# Side-chain substitutions in a minibinder against a Brochothrix DUF1798 family protein

Target, a DUF1798 family protein from Brochothrix: MIKEDIIAVLAALEEVKDIKEQAANGRVFEFKTEMEPFVNRLSAIADQYKKNGVAYIAETPVKYMSSEQIITAGDNLKRLAVSCFAPKVNETQYNRHLSAVTYTQERFLEGLEVGDEQ

Starting minibinder, 69 residues: SRELRRIQRKARRILDAIVELFRRRAVTTPESDGMTSGELDRAFYSQWAKMIGELQATIWAVEEYKRNN

Predicted starting complex, target first:
């Protein structure tokens, strides 16, 4: 269900935040045991979210949601996943992208609640 | 516009290339490449850092274009 995919994206963003904080504090991550599995897993989450989200909107319009927003959010999740290990990042750009993905998911969930018994 | 879409496509291509860099490193072994494990890691980190910089610059260009158009 699309709600499960949205929740997975939000949970992934919390993992990204934790890794970014550790990287900024000087932690160096191991490729095979830390970076690769994380990037692969978050890429899969993003791809599933994009596929299911675009399909959902095509059948069930959600107020203020578009396929472009869903695709952008998934691409931004991938970008965050590959960037969060880096010791130097543009902090303003990073935080803007993190907030944008979060905001998109919150709007998506709000639109779904209008159609659901909560 | 056509120029915005061109820059956005470039950013997507760089992102995809970084994902491929991770995949390529995962299947490379010291025996298969004639390099030590440390040499492989240093080469990976160098290329990764460069490509992250290119991605960030390209995304900045997208954002700047949107502000000015």
């Amino acid at each position: 269900m699309i709600k499960e995919d949205i929740i997975a994206v939000l949970a992934a963003l919390e993992e990204v935040k934790d890794i970014k904080e550790q990287a900024a504090n000087g932690r160096v991550f191991e490729f095979k045991t830390e970076m690769e599995p994380f990037v692969n897993r978050l890429s899969a989450i993003a791809d599933q979210y994009k596929k299911n989200g675009v399909a959902y909107i095509a059948e069930t319009p959600v107020k203020y949601m578009s396929s472009e927003q869903i695709i952008t959010a998934g691409d931004n999740l991938k970008r965050l996943a590959v960037s969060c290990f880096a010791p130097k990042v543009n902090e303003t750009q990073y935080n803007r992208h993190l907030s944008a993905v979060t905001y998109t998911q919150e709007r998506f969930l709000e639109g779904l609640e209008v159609g659901d018994e909560q | 516009s056509r120029e915005l879409r061109r820059i956005q496509r470039k950013a997507r291509r760089i992102l995809d290339a970084i994902v491929e860099l991770f995949r390529r490193r995962a299947v490379t072994t010291p025996e298969s490449d004639g390099m030590t494990s440390g040499e492989l890691d240093r080469a990976f980190y160098s290329q990764w850092a460069k490509m992250i910089g290119e991605l960030q610059a390209t995304i900045w260009a997208v954002e700047e274009y949107k502000r000015n158009n």

The site on the target spans helices and loops. Phe31, Met35, Val39, Val82, Phe85 and Ala86 offer hydrophobic surface, while Lys32, Asp75, Lys78, Arg79, Gln93, Arg96 and His97 supply charged and polar groups. The binder meets them with two helices.

All structures and outcomes here are computed, and none has been tested experimentally. Each mutant is built on the running best, initially the starting design, and compared with it.

## 1. R25A

The R25A substitution reduces predicted affinity for the target. In binder helix 1, Arg25 rests against target Phe31, although it also lies near the like-charged Lys32. With alanine, the complex cannot be modelled reliably, so contacts cannot explain the loss. The starting design is kept.

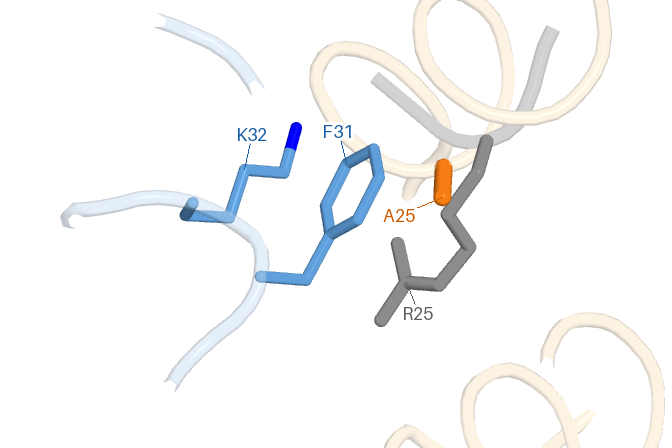
R25A overlaid on the earlier design's pose, with the old side chain in gray, the new one in orange, and target Phe31 and Lys32 in blue. Each close-up shows one of several predicted models, with close polar atoms joined by dashes; some don't hold up in repeat predictions, and the text doesn't count them.

## 2. W48V

Our calculations indicate that W48V disfavors complex formation. Trp48, in binder helix 2, lies against target Phe85 and Ala86 and hydrogen-bonds to the Val82 backbone. Valine is much smaller and has no side-chain donor, which may be why this mutant has no dependable binding geometry. Tryptophan stays.

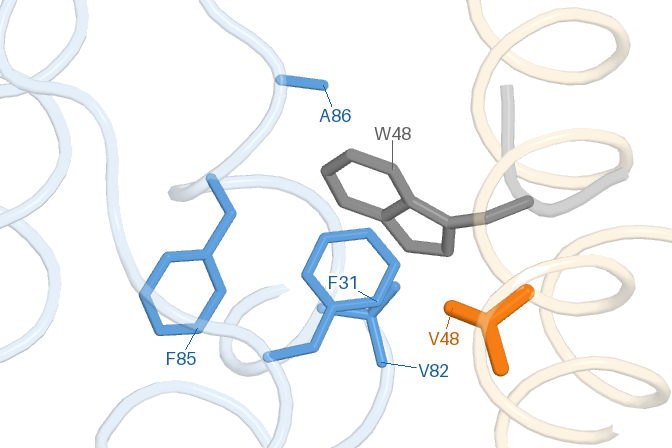
W48V with target Phe31, Val82, Phe85 and Ala86.

## 3. I59D

The I59D mutant is predicted to bind far better than the running best. Ile59, in binder helix 2, places a hydrocarbon side chain among the target's polar Arg79, Gln93 and His97. Aspartate keeps the Arg79 contact and adds a salt bridge to it, probably a better match for this positive patch. Elsewhere, binder Ala26 gains contact with target Phe31, and binder Leu55 leaves target Arg79. I59D is carried forward.

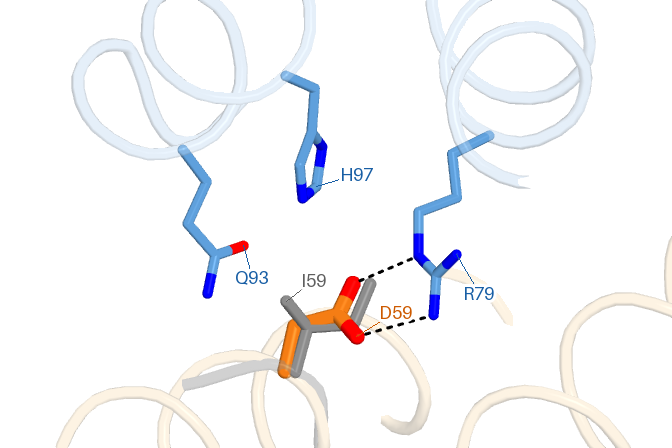
I59D with target Arg79, Gln93 and His97.

## 4. I52L

Mutant I52L is computed to be affinity-enhancing. Both isoleucine and leucine at this helix 2 position sit against target Val82 and Ser83, so the contacts alone do not explain the gain. Leucine branches farther from the backbone and may suit the surface or the helix better. I52L joins the running best.

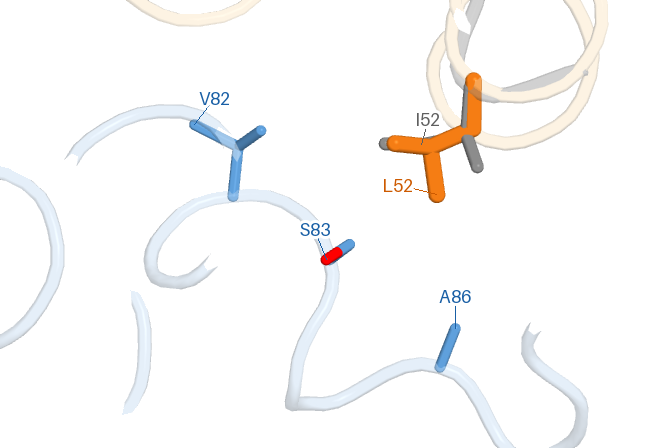
I52L with target Val82, Ser83 and Ala86.

## 5. W60A

The W60A substitution is roughly neutral with respect to predicted affinity. Trp60, in binder helix 2, only grazes target Gln93, as does alanine, so the large ring appears to add little to the interface. The running best keeps tryptophan.

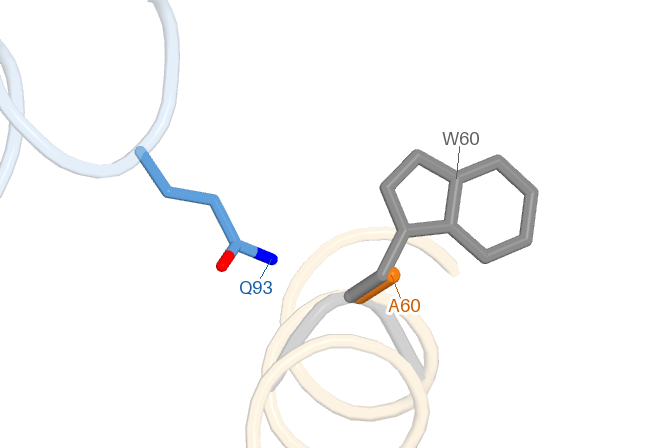
W60A with target Gln93.

## 6. D16E/D59G

Our calculations indicate that D16E/D59G strongly disfavors complex formation. Position 16, in binder helix 1, has no lasting target contact with either acid. Binder Gly59 loses the salt bridge to target Arg79 and merely brushes Gln93, although binder Leu55 regains contact with that arginine. The missing charge and glycine's weak helix preference are plausible causes, but neither substitution is tested alone. Both are dropped.

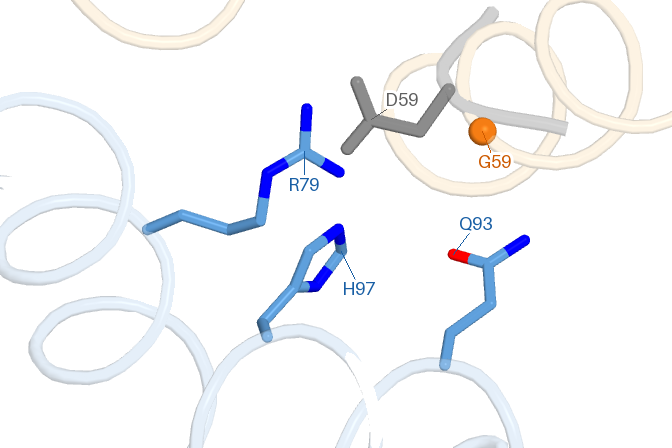
D59G with target Arg79, Gln93 and His97.

## 7. W48F

In the model, W48F looks like a worse binder than the running best. Binder Trp48 now contacts target Met35, Phe85 and Ala86 while bonding to the Val82 backbone. Phenylalanine reaches Met35 and Val82 but loses Phe85, Ala86 and the hydrogen bond. Binder Leu52 also slips off target Val82. An aromatic ring alone seems insufficient, and tryptophan stays.

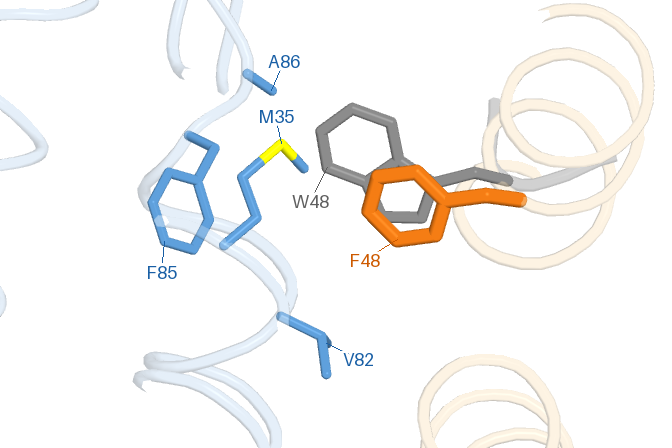
W48F with target Met35, Val82, Phe85 and Ala86.

## 8. L15Y/L52M

Mutant L15Y/L52M is predicted to be strongly affinity-lowering. In binder helix 1, Leu15 spans target Asp75, Lys78 and Arg79, whereas tyrosine retains only Arg79. Binder Met52 keeps leucine's target partners, Val82 and Ser83.

Helix 2 gains contacts, but binder Arg12, Ile18 and Ala26 lose target Asp75, Val82 and Glu36, respectively. The bulkier tyrosine may displace helix 1, though methionine could share responsibility. Neither substitution is kept.

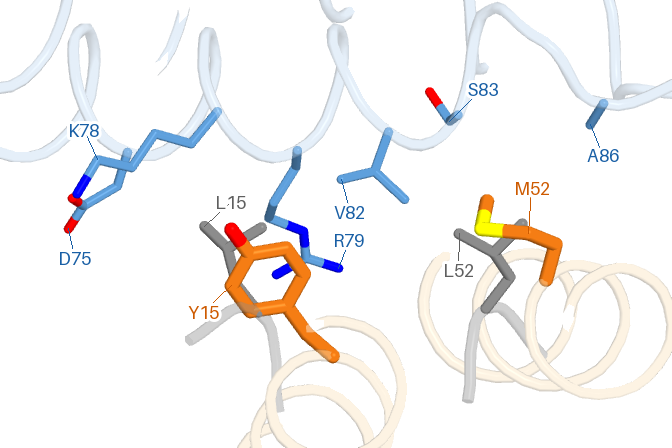
L15Y/L52M with target Asp75, Lys78, Arg79, Val82, Ser83 and Ala86.

## 9. D59E

The D59E substitution reduces computed affinity for the target. Glutamate preserves both the packing and the salt bridge with target Arg79, so charge is not the whole story. Its extra methylene may shift how helix 2 sits: binder Leu52 loses target Val82, while binder Leu55 meets target Arg79 and binder Tyr45 bonds to the target's Phe29 backbone. Aspartate stays.

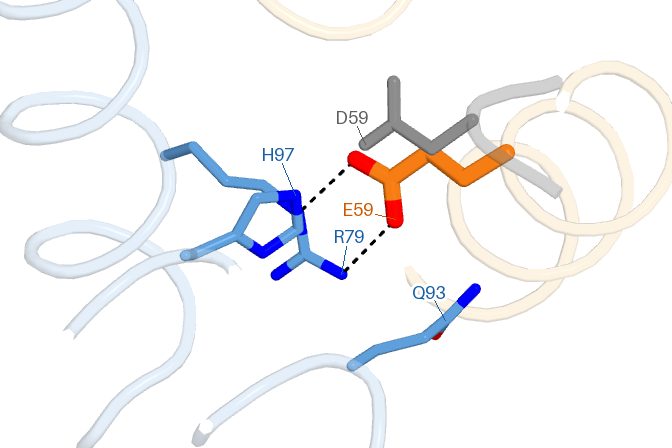
D59E with target Arg79, Gln93 and His97.

## 10. W48Y

Our calculations indicate that W48Y disfavors complex formation. Like tryptophan, tyrosine touches target Met35 and hydrogen-bonds to the Val82 backbone, but it gives up Phe85 and Ala86. This suggests that the broad indole surface matters even when the hydrogen bond survives. The running best is unchanged.

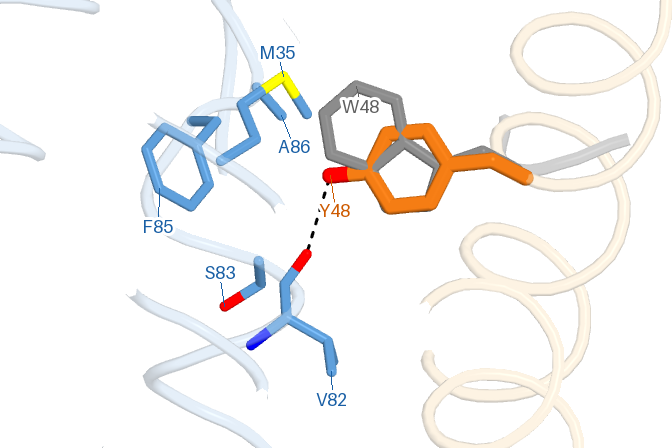
W48Y with target Met35, Val82, Ser83, Phe85 and Ala86.

## 11. L52M/Q56M

The L52M/Q56M mutant is expected to bind far worse than the running best. Binder Met52 again contacts target Val82 and Ser83. One turn along helix 2, Gln56 leans on target Gln93 and shares a backbone hydrogen bond with it, while its replacement meets target Asn90 instead. Losing the Gln93 interaction may hurt, as may a more flexible side chain at binder position 52, but the effects cannot be separated. Both substitutions are dropped.

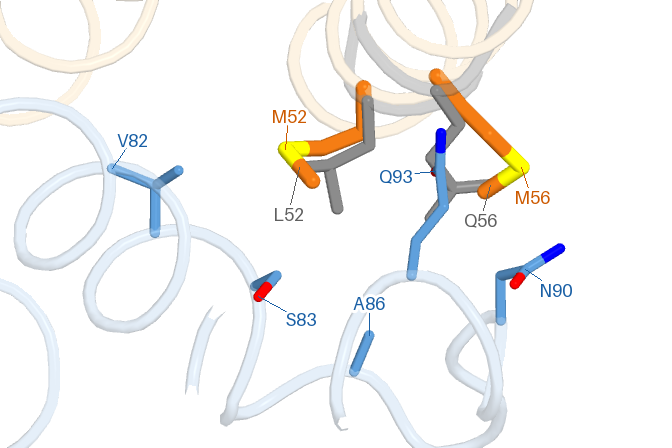
L52M/Q56M with target Val82, Ser83, Ala86, Asn90 and Gln93.

## 12. D59K

Mutant D59K is modelled as strongly affinity-lowering. It replaces the binder's acidic partner for target Arg79 with a positive side chain, and no trustworthy arrangement of the complex emerges. Trading a salt bridge for repulsion is the likely reason. Aspartate is retained.

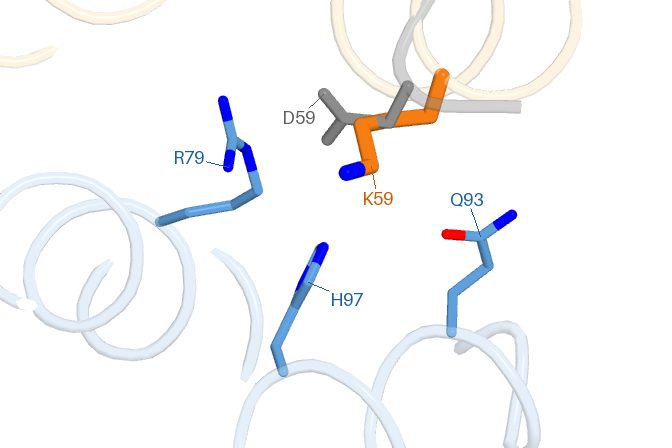
D59K with target Arg79, Gln93 and His97.

## 13. R12Q/R25A

Together, the R12Q/R25A substitutions enhance predicted affinity. In binder helix 1, Gln12 gives up arginine's salt bridge to target Asp75 and only skims Asp75 and Arg79. Binder Ala25 stays against target Phe31 and exchanges the charge conflict with Lys32 for a backbone hydrogen bond. Binder Phe22 adds contact with target Glu36 and a backbone hydrogen bond with Asn40, although binder Asp41 approaches the target's like-charged Glu30.

Relieving repulsion may let this end of helix 1 settle closer. Yet R25A alone fares worse in the starting design, and R12Q is not isolated, so neither earns the credit individually. Both are carried forward.

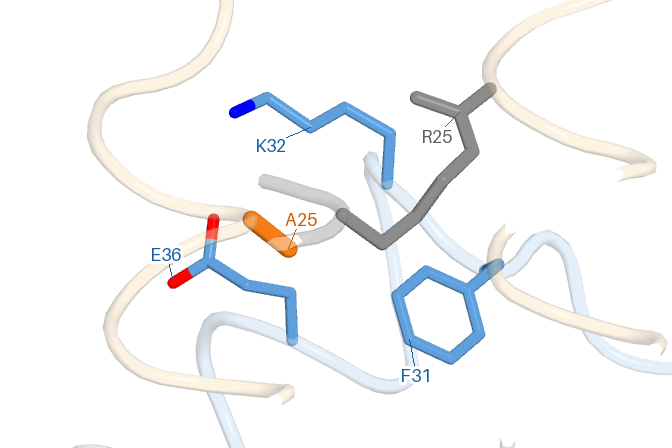
R25A with target Phe31, Lys32 and Glu36.

## 14. W60A

Our calculations indicate that W60A is about neutral toward complex formation in this background too. Binder Trp60 now rests on target Gln93, which alanine scarcely reaches, and the mutant's Leu52 loses target Val82. A contact can evidently disappear without a clear predicted cost. The running best is unchanged.

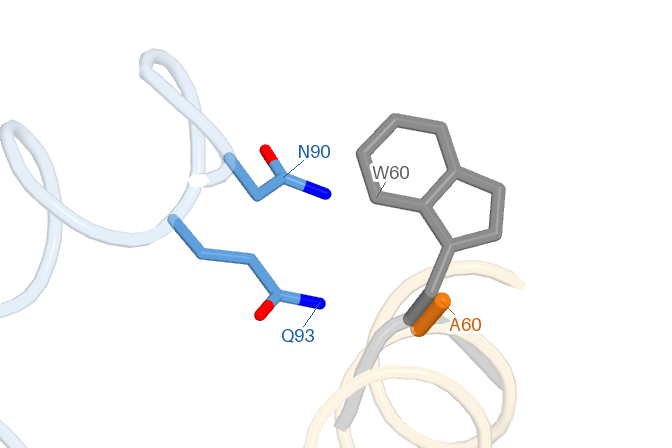
W60A with target Asn90 and Gln93.

## 15. Q12M/L15P

In the model, Q12M/L15P looks like a far worse binder than the running best. Binder Gln12 has only glancing contacts, whereas Leu15 lies across target Asp75, Lys78 and Arg79. The mutant cannot be placed on the target with confidence. Proline lacks the backbone amide hydrogen that helices rely on and probably disrupts helix 1, though a contribution from Q12M cannot be excluded. Neither is kept.

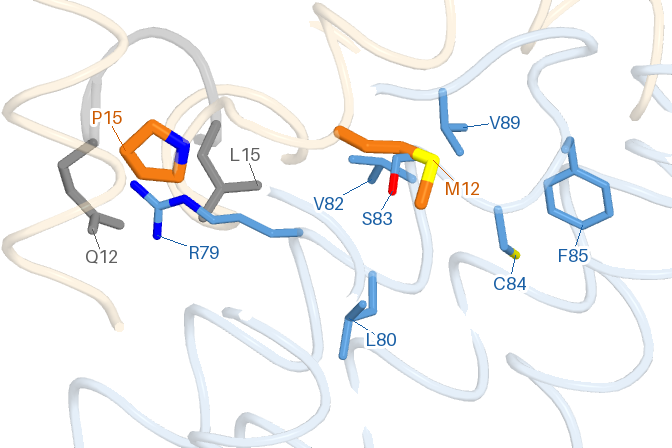
Q12M/L15P overlaid on the earlier design's pose, with target residues including Arg79, Val82, Ser83 and Phe85.

## 16. D41T/D59L

Mutant D41T/D59L is predicted to be affinity-lowering. In binder helix 2, Asp41 contacts target Phe31 and bonds to the Lys32 backbone. Threonine removes the charge conflict with target Glu30 but hardly reaches either partner. Binder Leu59 still lies against target Arg79, without a salt bridge. Either lost polar interaction could outweigh the new contacts of binder Leu15 and Val19 with target Val82 and Lys78. Both substitutions are dropped.

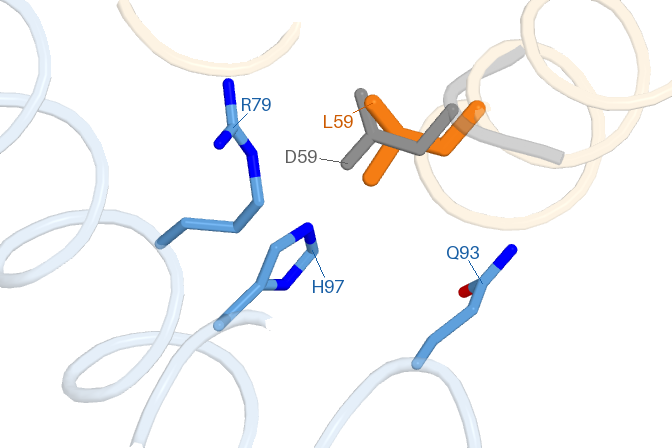
D59L with target Arg79, Gln93 and His97.

## The best design and what the target favors

The best design is mutant 13, which carries R12Q/R25A/I52L/I59D. Its interface is confidently modelled, and it is predicted to bind far better than the start.

Final sequence: SRELRRIQRKAQRILDAIVELFRRAAVTTPESDGMTSGELDRAFYSQWAKMLGELQATDWAVEEYKRNN

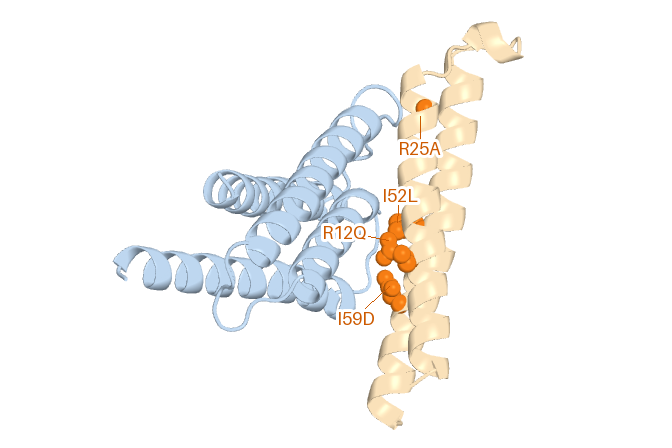
The final complex, with the target in pale blue, the binder in pale orange, and side chains that differ from the start as orange spheres.

The predictions favor hydrophobic packing combined with a well-placed negative charge. Binder position 59 does best with aspartate, paired with target Arg79. Position 48 favors tryptophan, which both covers target Phe85 and Ala86 and bonds to the Val82 backbone. Position 52 favors leucine over isoleucine against target Val82 and Ser83.

Binder Phe22, Phe44 and Tyr45 gather around target Phe31, and binder Glu63 pairs with target Arg96, though none of these positions is varied. The binder's Gln12 and Ala25 are favored as a pair, while position 60 tolerates alanine.

The predictions argue against smaller side chains at binder position 48 and against positive, uncharged or longer acidic ones at 59. With less certainty, because the evidence comes from double mutants, they also favor keeping binder Leu15, Asp41 and Gln56, and avoiding tyrosine or proline at 15 and methionine at 52.